The target, an RNA 2',3'-cyclic phosphodiesterase from Clostridia, presents a site where arginines and lysines lie among aromatic rings and histidines. A binder that covers it must displace water from charged and oily groups alike, and make up for the hydrogen bonds lost.

Target sequence: MLNETRSFIAVLLPSELKRDIYQFTAPLRQSPLSIKWVEEENYHLTMKFLGSCSAIEINKASNFLRDLTAERKPFKLQCGEVMVFPNWHRPRVISLSLTGDTEILKNLWYEIEIGLASKGFPEEKRKRFNPHITLGRLRSENSELRKMIEGKACPVTGKNILVWDIRLMASKLTPQGPQYTTIESFSFRKTL

Starting minibinder, 64 residues: MDVLERFLRRLMPRASEATLRRYAEFIRRLFPGMDDEDIVFFLSQNSPSEYDEDFELAAESEQQ

Co-folded model of the target and the binder:
């Protein structure tokens, strides 16, 4: 068989926060908006998409991540505000931004990029990192999204995300959408 | 293949070049004003697997 696994590196969210995010989107899910929503269990923060990986590539990524995380400490983020991409006039993706220890997160992202590039993985050369939690995407033009979101309080803004590990994840396409599973978890160094 | 098609190959390793071209054209229409490298970065950070169904629909709509 083909031993390739579609893989990515992520920070996972606590189940309670994922539930809170889902509840925030519930009124929007019932509206006439044509949005394909990310499933509650699938909310996450992507650090790096690896693509279709062989077992050898997965082992290389795992070894690198294990070494990387052994020397780093946990840090804290918070949910930010609702954001859209590319802009509010023609939104295609709805997401939550992140605040908190974002300079630490960016440094971690950068070290993952350069470290995996040295192991033969494709690298992002533009040095841009805009961390998001993707909530959903629009399949067609929609002019109502801004009206429905703008001016509403976002109840998850400010909720904490303790980042104490990162995950190497597998993605499988199913008839119900992508299914994400953890290949391996890499914990940061415990505080003394 | 161009940079976007190469990225999509990493997502869909068995797709034909014609299919990858169709997927790339579909994705470009979603993000007007972005160059291919910006699109690749965005997808890599925003759950590219969520687009699998839409890619299949786009490929099929061109078959006549």

All structures and effects on binding here are computed, presumably sensible guesses rather than measurements. Each trial alters the parent, the best binder so far. Replaced residues are the binder's, and their contact partners are the target's.

Trial 1 changes serine 49 to aspartate, in a loop where the serine hydrogen-bonds to target Arg6 and Ser171. The predicted outcome is a complex of about unchanged stability, so the parent stays. Aspartate keeps the Ser171 bond and forms a salt bridge with Arg6, which may only just repay the cost of desolvating the charge.

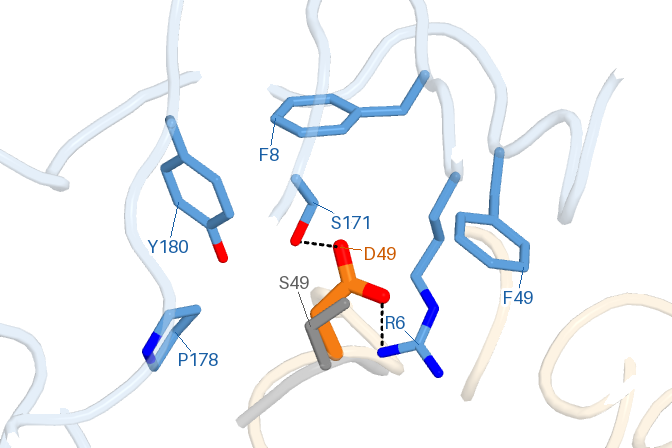
Serine 49 to aspartate, with the old side chain gray, the new one orange, and target residues including Arg6 and Ser171 blue. Throughout, dashed lines are the polar contacts of just the one model drawn; the description keeps to bonds found in a majority of the models.

Trial 2 changes phenylalanine 41 to serine and glutamine 45 to asparagine, both in helix 3. The ring lies against target Glu124 and Arg128, and the glutamine bonds to the Met47 backbone. Should both be adopted, the target is expected to be held more weakly. No reliable pose emerges, so contacts cannot say which replacement is responsible.

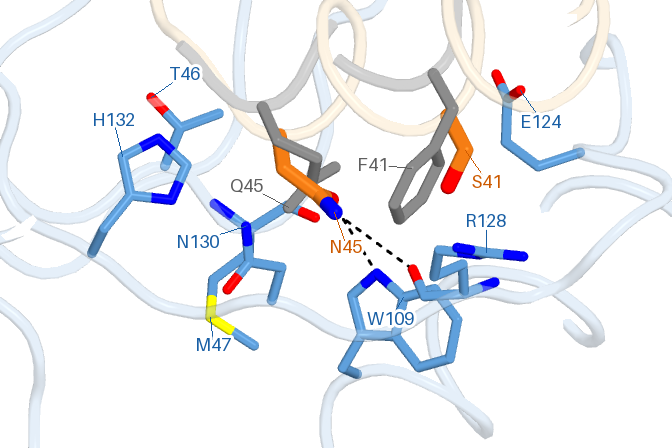
Phenylalanine 41 to serine and glutamine 45 to asparagine, with target Met47, Glu124 and Arg128.

Trial 3 changes leucine 30 to glutamate and serine 47 to proline. The leucine, in helix 2, rests on target Arg92, while the loop serine grazes His44, Thr134 and Tyr180. Afterward, the modelled binder holds on more tightly than the parent, and both replacements are kept. The pose shifts: Glu30 pairs with target Arg90 and Arg92, and Pro47 meets Phe49 and bonds through its backbone to Arg137. Charge pairing and a stiffer loop could each contribute.

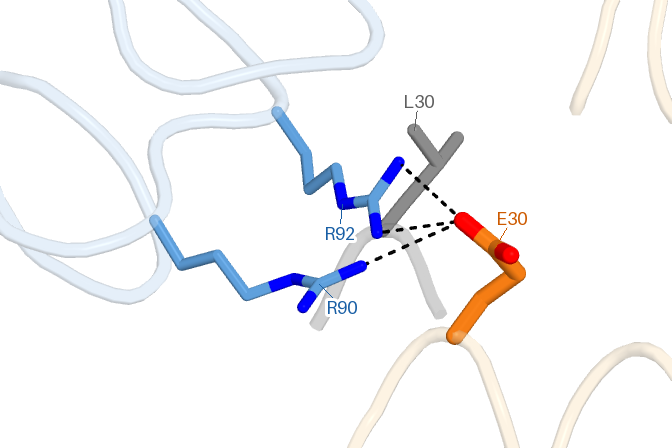
Leucine 30 to glutamate, with target Arg90 and Arg92.

Trial 4 changes glutamate 37 to proline and aspartate 54 to asparagine. Glu37 touches target Arg126 and bonds through its backbone to Arg128; Asp54, in helix 4, pairs with Arg139. This likely makes a looser binder, by prediction, and is dropped. Pro37 retains only Arg126, and Asn54 has no lasting partner. Lost negative charge or proline strain in helix 3 may be the cause.

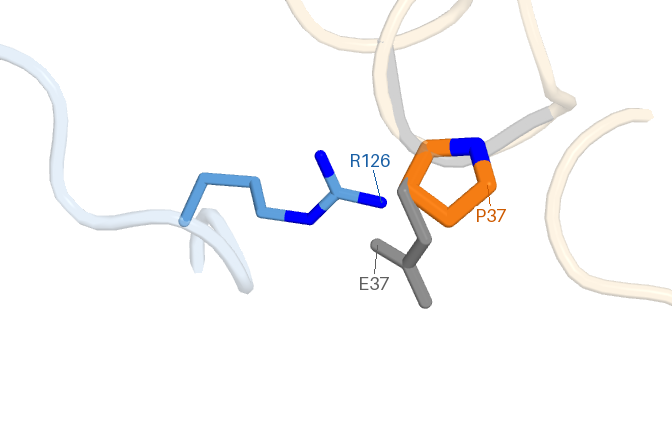
Glutamate 37 to proline, with target Arg126.

Trial 5 changes proline 47 to aspartate, where the loop meets target Phe49 and Arg137. When it is applied, the computed association weakens. Aspartate instead lies against Phe8 and bonds to Tyr180, while binder Gln45 loses its backbone bond to His132. Proline's rigidity and nonpolar ring seem worth more here than an extra charge.

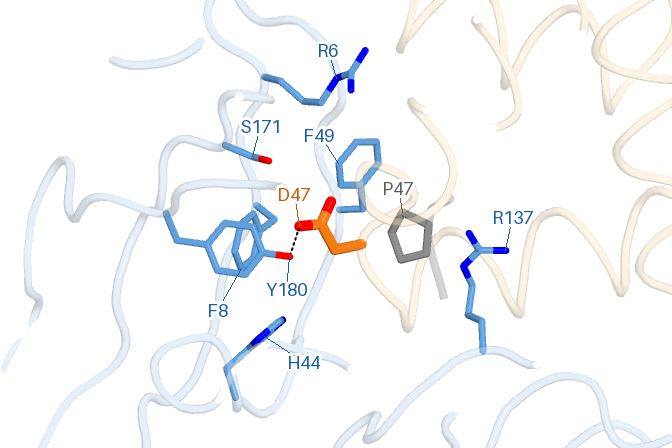
Proline 47 to aspartate, with target Phe8, Phe49, Arg137 and Tyr180.

Trial 6 changes glutamine 45 to phenylalanine. In this parent, the glutamine leans on target His132 and bonds to it through the backbone. The predicted outcome is a destabilized complex. The pose is uncertain, so it is only a guess that a bulky ring fits this polar spot poorly.

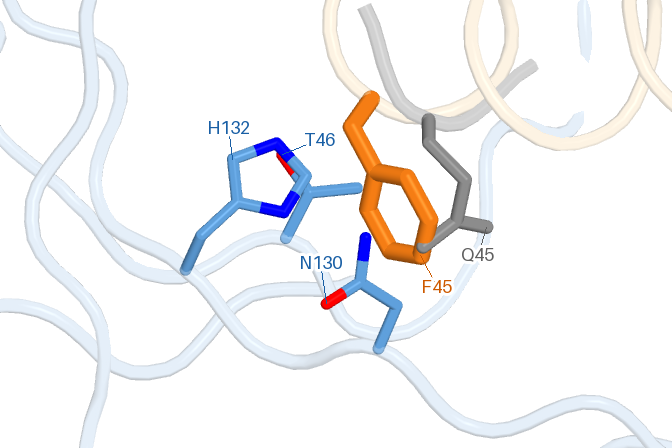
Glutamine 45 to phenylalanine, with target Thr46, Asn130 and His132.

Trial 7 changes serine 49 to aspartate and glutamate 50 to leucine. The serine now has no consistent partner, and the glutamate, opening helix 4, touches target Leu173. With both adopted, the target is predicted to be held more tightly, and this becomes the parent. In a shifted pose, Asp49 meets Pro178 and bonds to Tyr180, while Leu50 lies against Thr134 and Arg137, its backbone bonding to the latter. Trial 1 hints that leucine matters more, but it had a different parent.

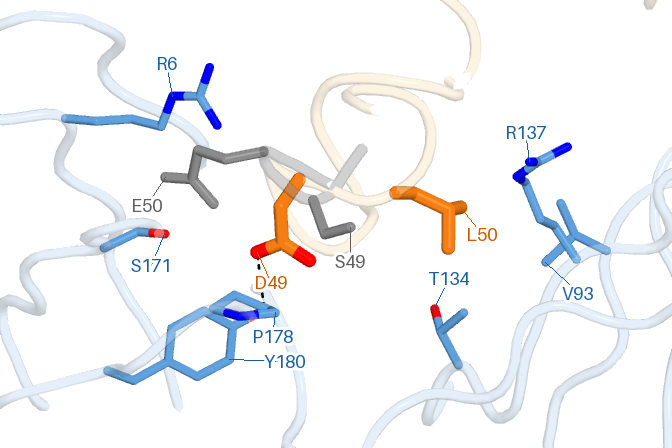
Serine 49 to aspartate and glutamate 50 to leucine, the old binder laid onto the new pose, with target Thr134, Arg137 and Tyr180.

Trial 8 changes glutamine 45 to histidine and proline 47 to glutamate. Gln45 contacts target Met47, Phe129 and His132, and Pro47 now sits on His44 and Thr134. The resulting binder is expected to hold on more loosely than the parent. His45 keeps only the backbone bond to His132, while Glu47 bonds to His44, Thr46 and Tyr180. These new bonds apparently cannot make up for losing the glutamine, the proline or both.

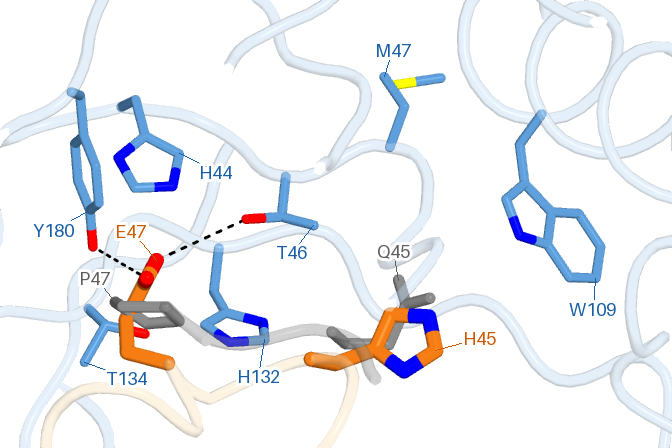
Glutamine 45 to histidine and proline 47 to glutamate, with target His44, Thr46, His132 and Tyr180.

Trial 9 returns proline 47 to serine and aspartate 49 to serine, removing the ring from target His44 and Thr134 and the acid from Pro178 and Tyr180. The prediction is a looser binder. Both serines bond to Tyr180, and Ser49 still touches Pro178. The lost proline packing is a plausible cause, though the missing charge may also count.

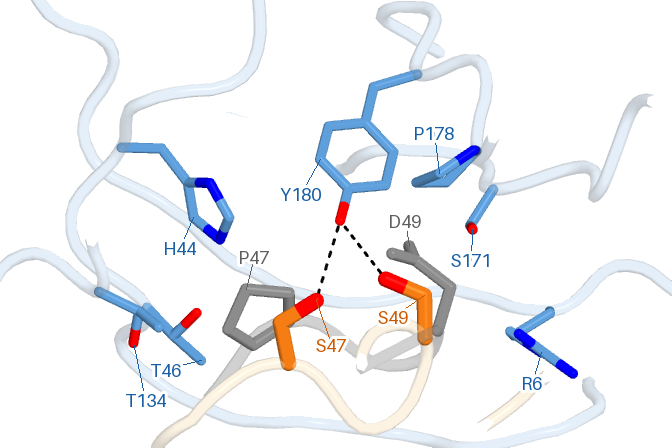
Proline 47 and aspartate 49 to serine, with target His44, Thr134, Pro178 and Tyr180.

Trial 10 changes glutamate 53 to aspartate, shortening a helix 4 side chain paired with target Arg139. Once this is applied, binding is expected to weaken. Yet Asp53 keeps that salt bridge and adds one to Lys36, so the contacts do not explain the result. Aspartate's lower helix propensity is one possibility.

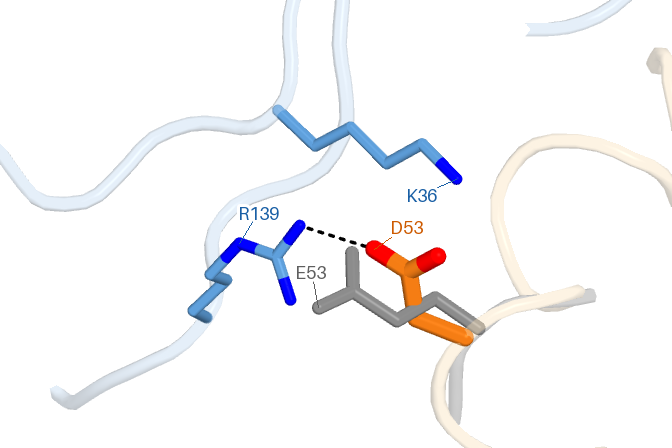
Glutamate 53 to aspartate, with target Lys36 and Arg139.

Trial 11 changes leucine 50 to isoleucine and glutamate 53 to phenylalanine. Leu50 rests on target Thr134 and Arg137, and Glu53 pairs with Arg139. The computed outcome is a greatly destabilized complex. Ile50 touches Phe49 instead, losing the backbone bond to Arg137, and Phe53 lies against Arg137. The lost salt bridge or a beta-branched residue in the helix could be to blame.

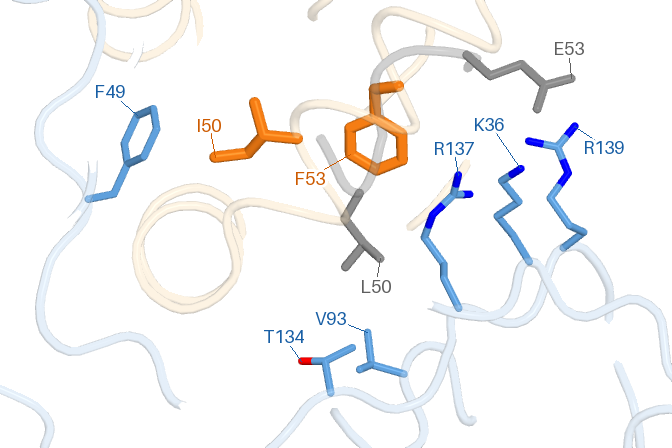
Leucine 50 to isoleucine and glutamate 53 to phenylalanine, with target Phe49, Arg137 and Arg139.

Trial 12 changes arginine 10 to threonine and glutamate 30 to serine. Arg10, in helix 1, bonds to the target's Phe49 backbone and touches Pro122; Glu30 pairs with Arg92. Should both be adopted, the predicted hold on the target is far weaker. Only the binder's backbone bonds to Ser52 and Arg92 survive at these positions. The short, neutral side chains probably lack the reach or charge needed, though their effects cannot be separated.

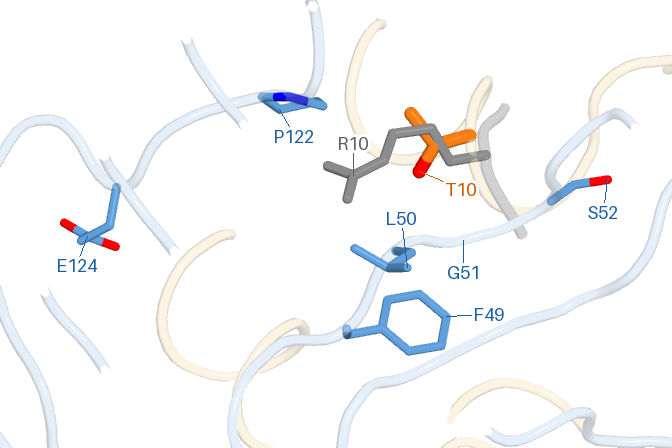
Arginine 10 to threonine, with target Phe49, Ser52 and Pro122.

Trial 13 changes serine 44 to aspartate, where helix 3 bonds backbone to backbone with target Phe49. Afterward, the modelled binder holds on far more loosely than the parent. Aspartate keeps that bond and pairs with Lys48, but also comes close to Glu113. Repulsion between the acids probably outweighs the salt bridge.

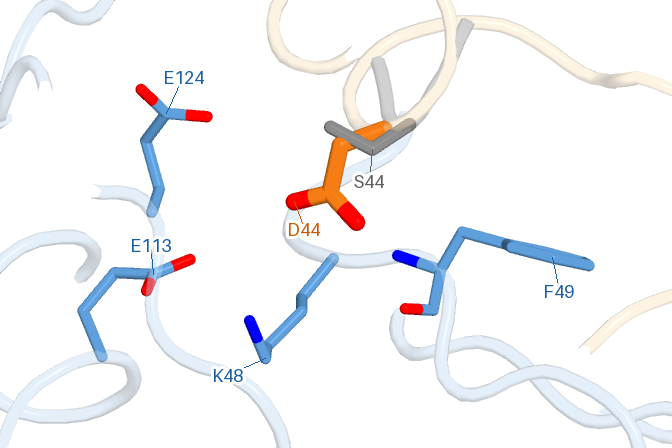
Serine 44 to aspartate, with target Lys48, Phe49 and Glu113.

Trial 14 changes tyrosine 51 to histidine, in helix 4, where the tyrosine lies against target Arg137. This is expected to make a looser binder. The pose shifts, His51 touches Leu173 instead, and binder Pro47 and Pro48 leave Thr134 and Phe49, respectively. The larger ring against the arginine may help keep the neighbouring loop seated.

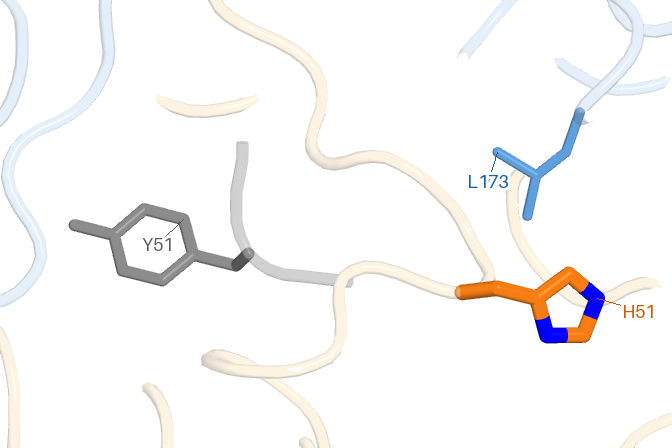
Tyrosine 51 to histidine, the old binder laid onto the new pose, with target Leu173.

Trial 15 changes phenylalanine 41 to serine on its own. The ring currently contacts target Trp109, Glu124 and Arg128. When this is applied, predicted binding strengthens, and the serine is carried forward. Ser41 hydrogen-bonds to Glu124, and binder Gln45 gains bonds to the Arg128 and Asn130 backbones. A small hydroxyl seems to suit the acid and leave room for the glutamine. This casts suspicion on Asn45 in trial 2, although that parent differed.

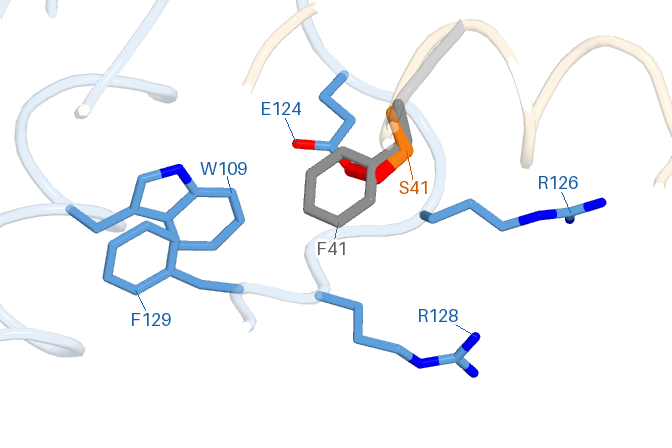
Phenylalanine 41 to serine, with target Trp109, Glu124 and Arg128.

Trial 16 changes leucine 11 to arginine, where helix 1 rests on target Phe49. The computed outcome leaves the complex about as stable as before, and leucine stays. Arginine still touches Phe49 but approaches the like charge of Arg6. Its long aliphatic stem may stand in for leucine, with little net cost from repulsion.

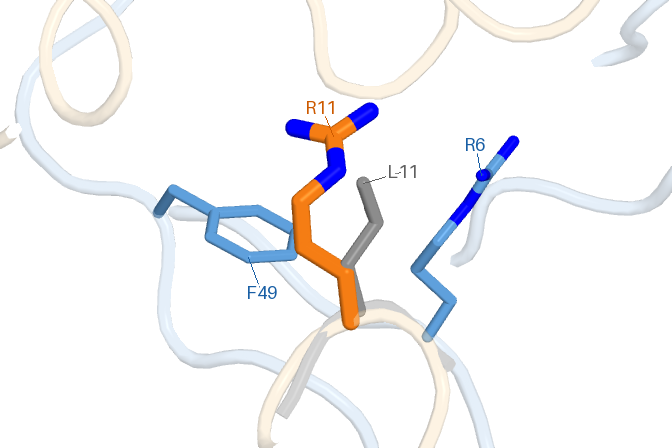
Leucine 11 to arginine, with target Arg6 and Phe49.

Trial 17 changes asparagine 46 to serine, at a loop position bonded to target His132 and Thr134. With it, the target is predicted to be held about equally tightly, so the parent stands. Serine keeps only the His132 bond. The Thr134 bond may be dispensable, or offset by new contacts from helix 3.

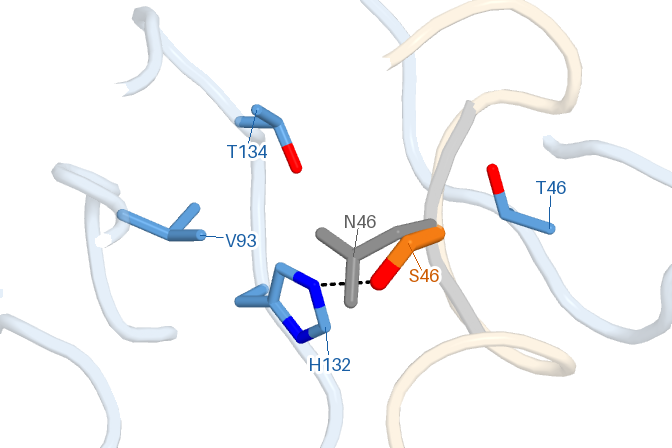
Asparagine 46 to serine, with target His132 and Thr134.

Trial 18 changes leucine 11 to glutamine and phenylalanine 31 to aspartate. Leu11 touches target Phe49, and Phe31, in a loop, nestles against Phe85, Pro86 and Arg92. After both, the binder is expected to hold on far more loosely than the parent. No trustworthy pose is found, so lost hydrophobic packing at either position is only a plausible explanation.

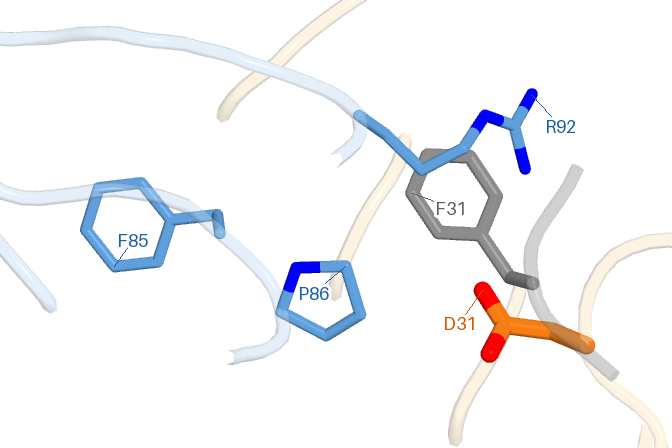
Phenylalanine 31 to aspartate, with target Phe85, Pro86 and Arg92.

The best design is that of trial 15, combining leucine 30 to glutamate, phenylalanine 41 to serine, serine 47 to proline, serine 49 to aspartate and glutamate 50 to leucine. It is predicted to bind far better than the starting design, with a confidently modelled interface.

Final sequence: MDVLERFLRRLMPRASEATLRRYAEFIRREFPGMDDEDIVSFLSQNPPDLYDEDFELAAESEQQ

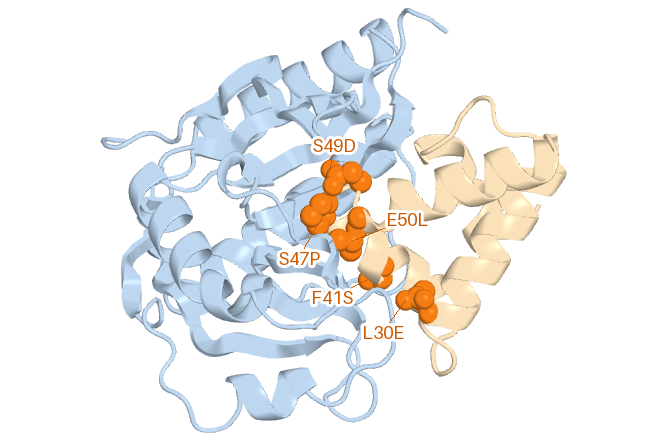
The whole final complex, target pale blue and binder pale orange, with side chains that differ from the start as orange spheres.

The predictions favor binder acids facing the target's arginines: Glu30 at Arg92, Asp35 and Asp38 at Arg126, and Asp52, Glu53 and Asp54 among Arg6, Arg137 and Arg139. They also favor nonpolar packing, with binder Phe7, Leu11 and Pro48 on target Phe49, binder Phe31, Met34 and Phe42 on target Phe85, and binder Leu50 and Tyr51 along Arg137. Several of these are untested or changed only in pairs, as is the long binder Arg10 that reaches Pro122.

At the centre, the favored binder has a small hydroxyl at 41, a glutamine at 45 that reaches the target's backbone, and proline at 47, with Asp49 bonding to Tyr180. The predictions argue against acids at 44 or 47, even when they gain polar contacts, and against shortening Glu53, shrinking Tyr51, putting a ring at 45, or making 11 and 31 polar together.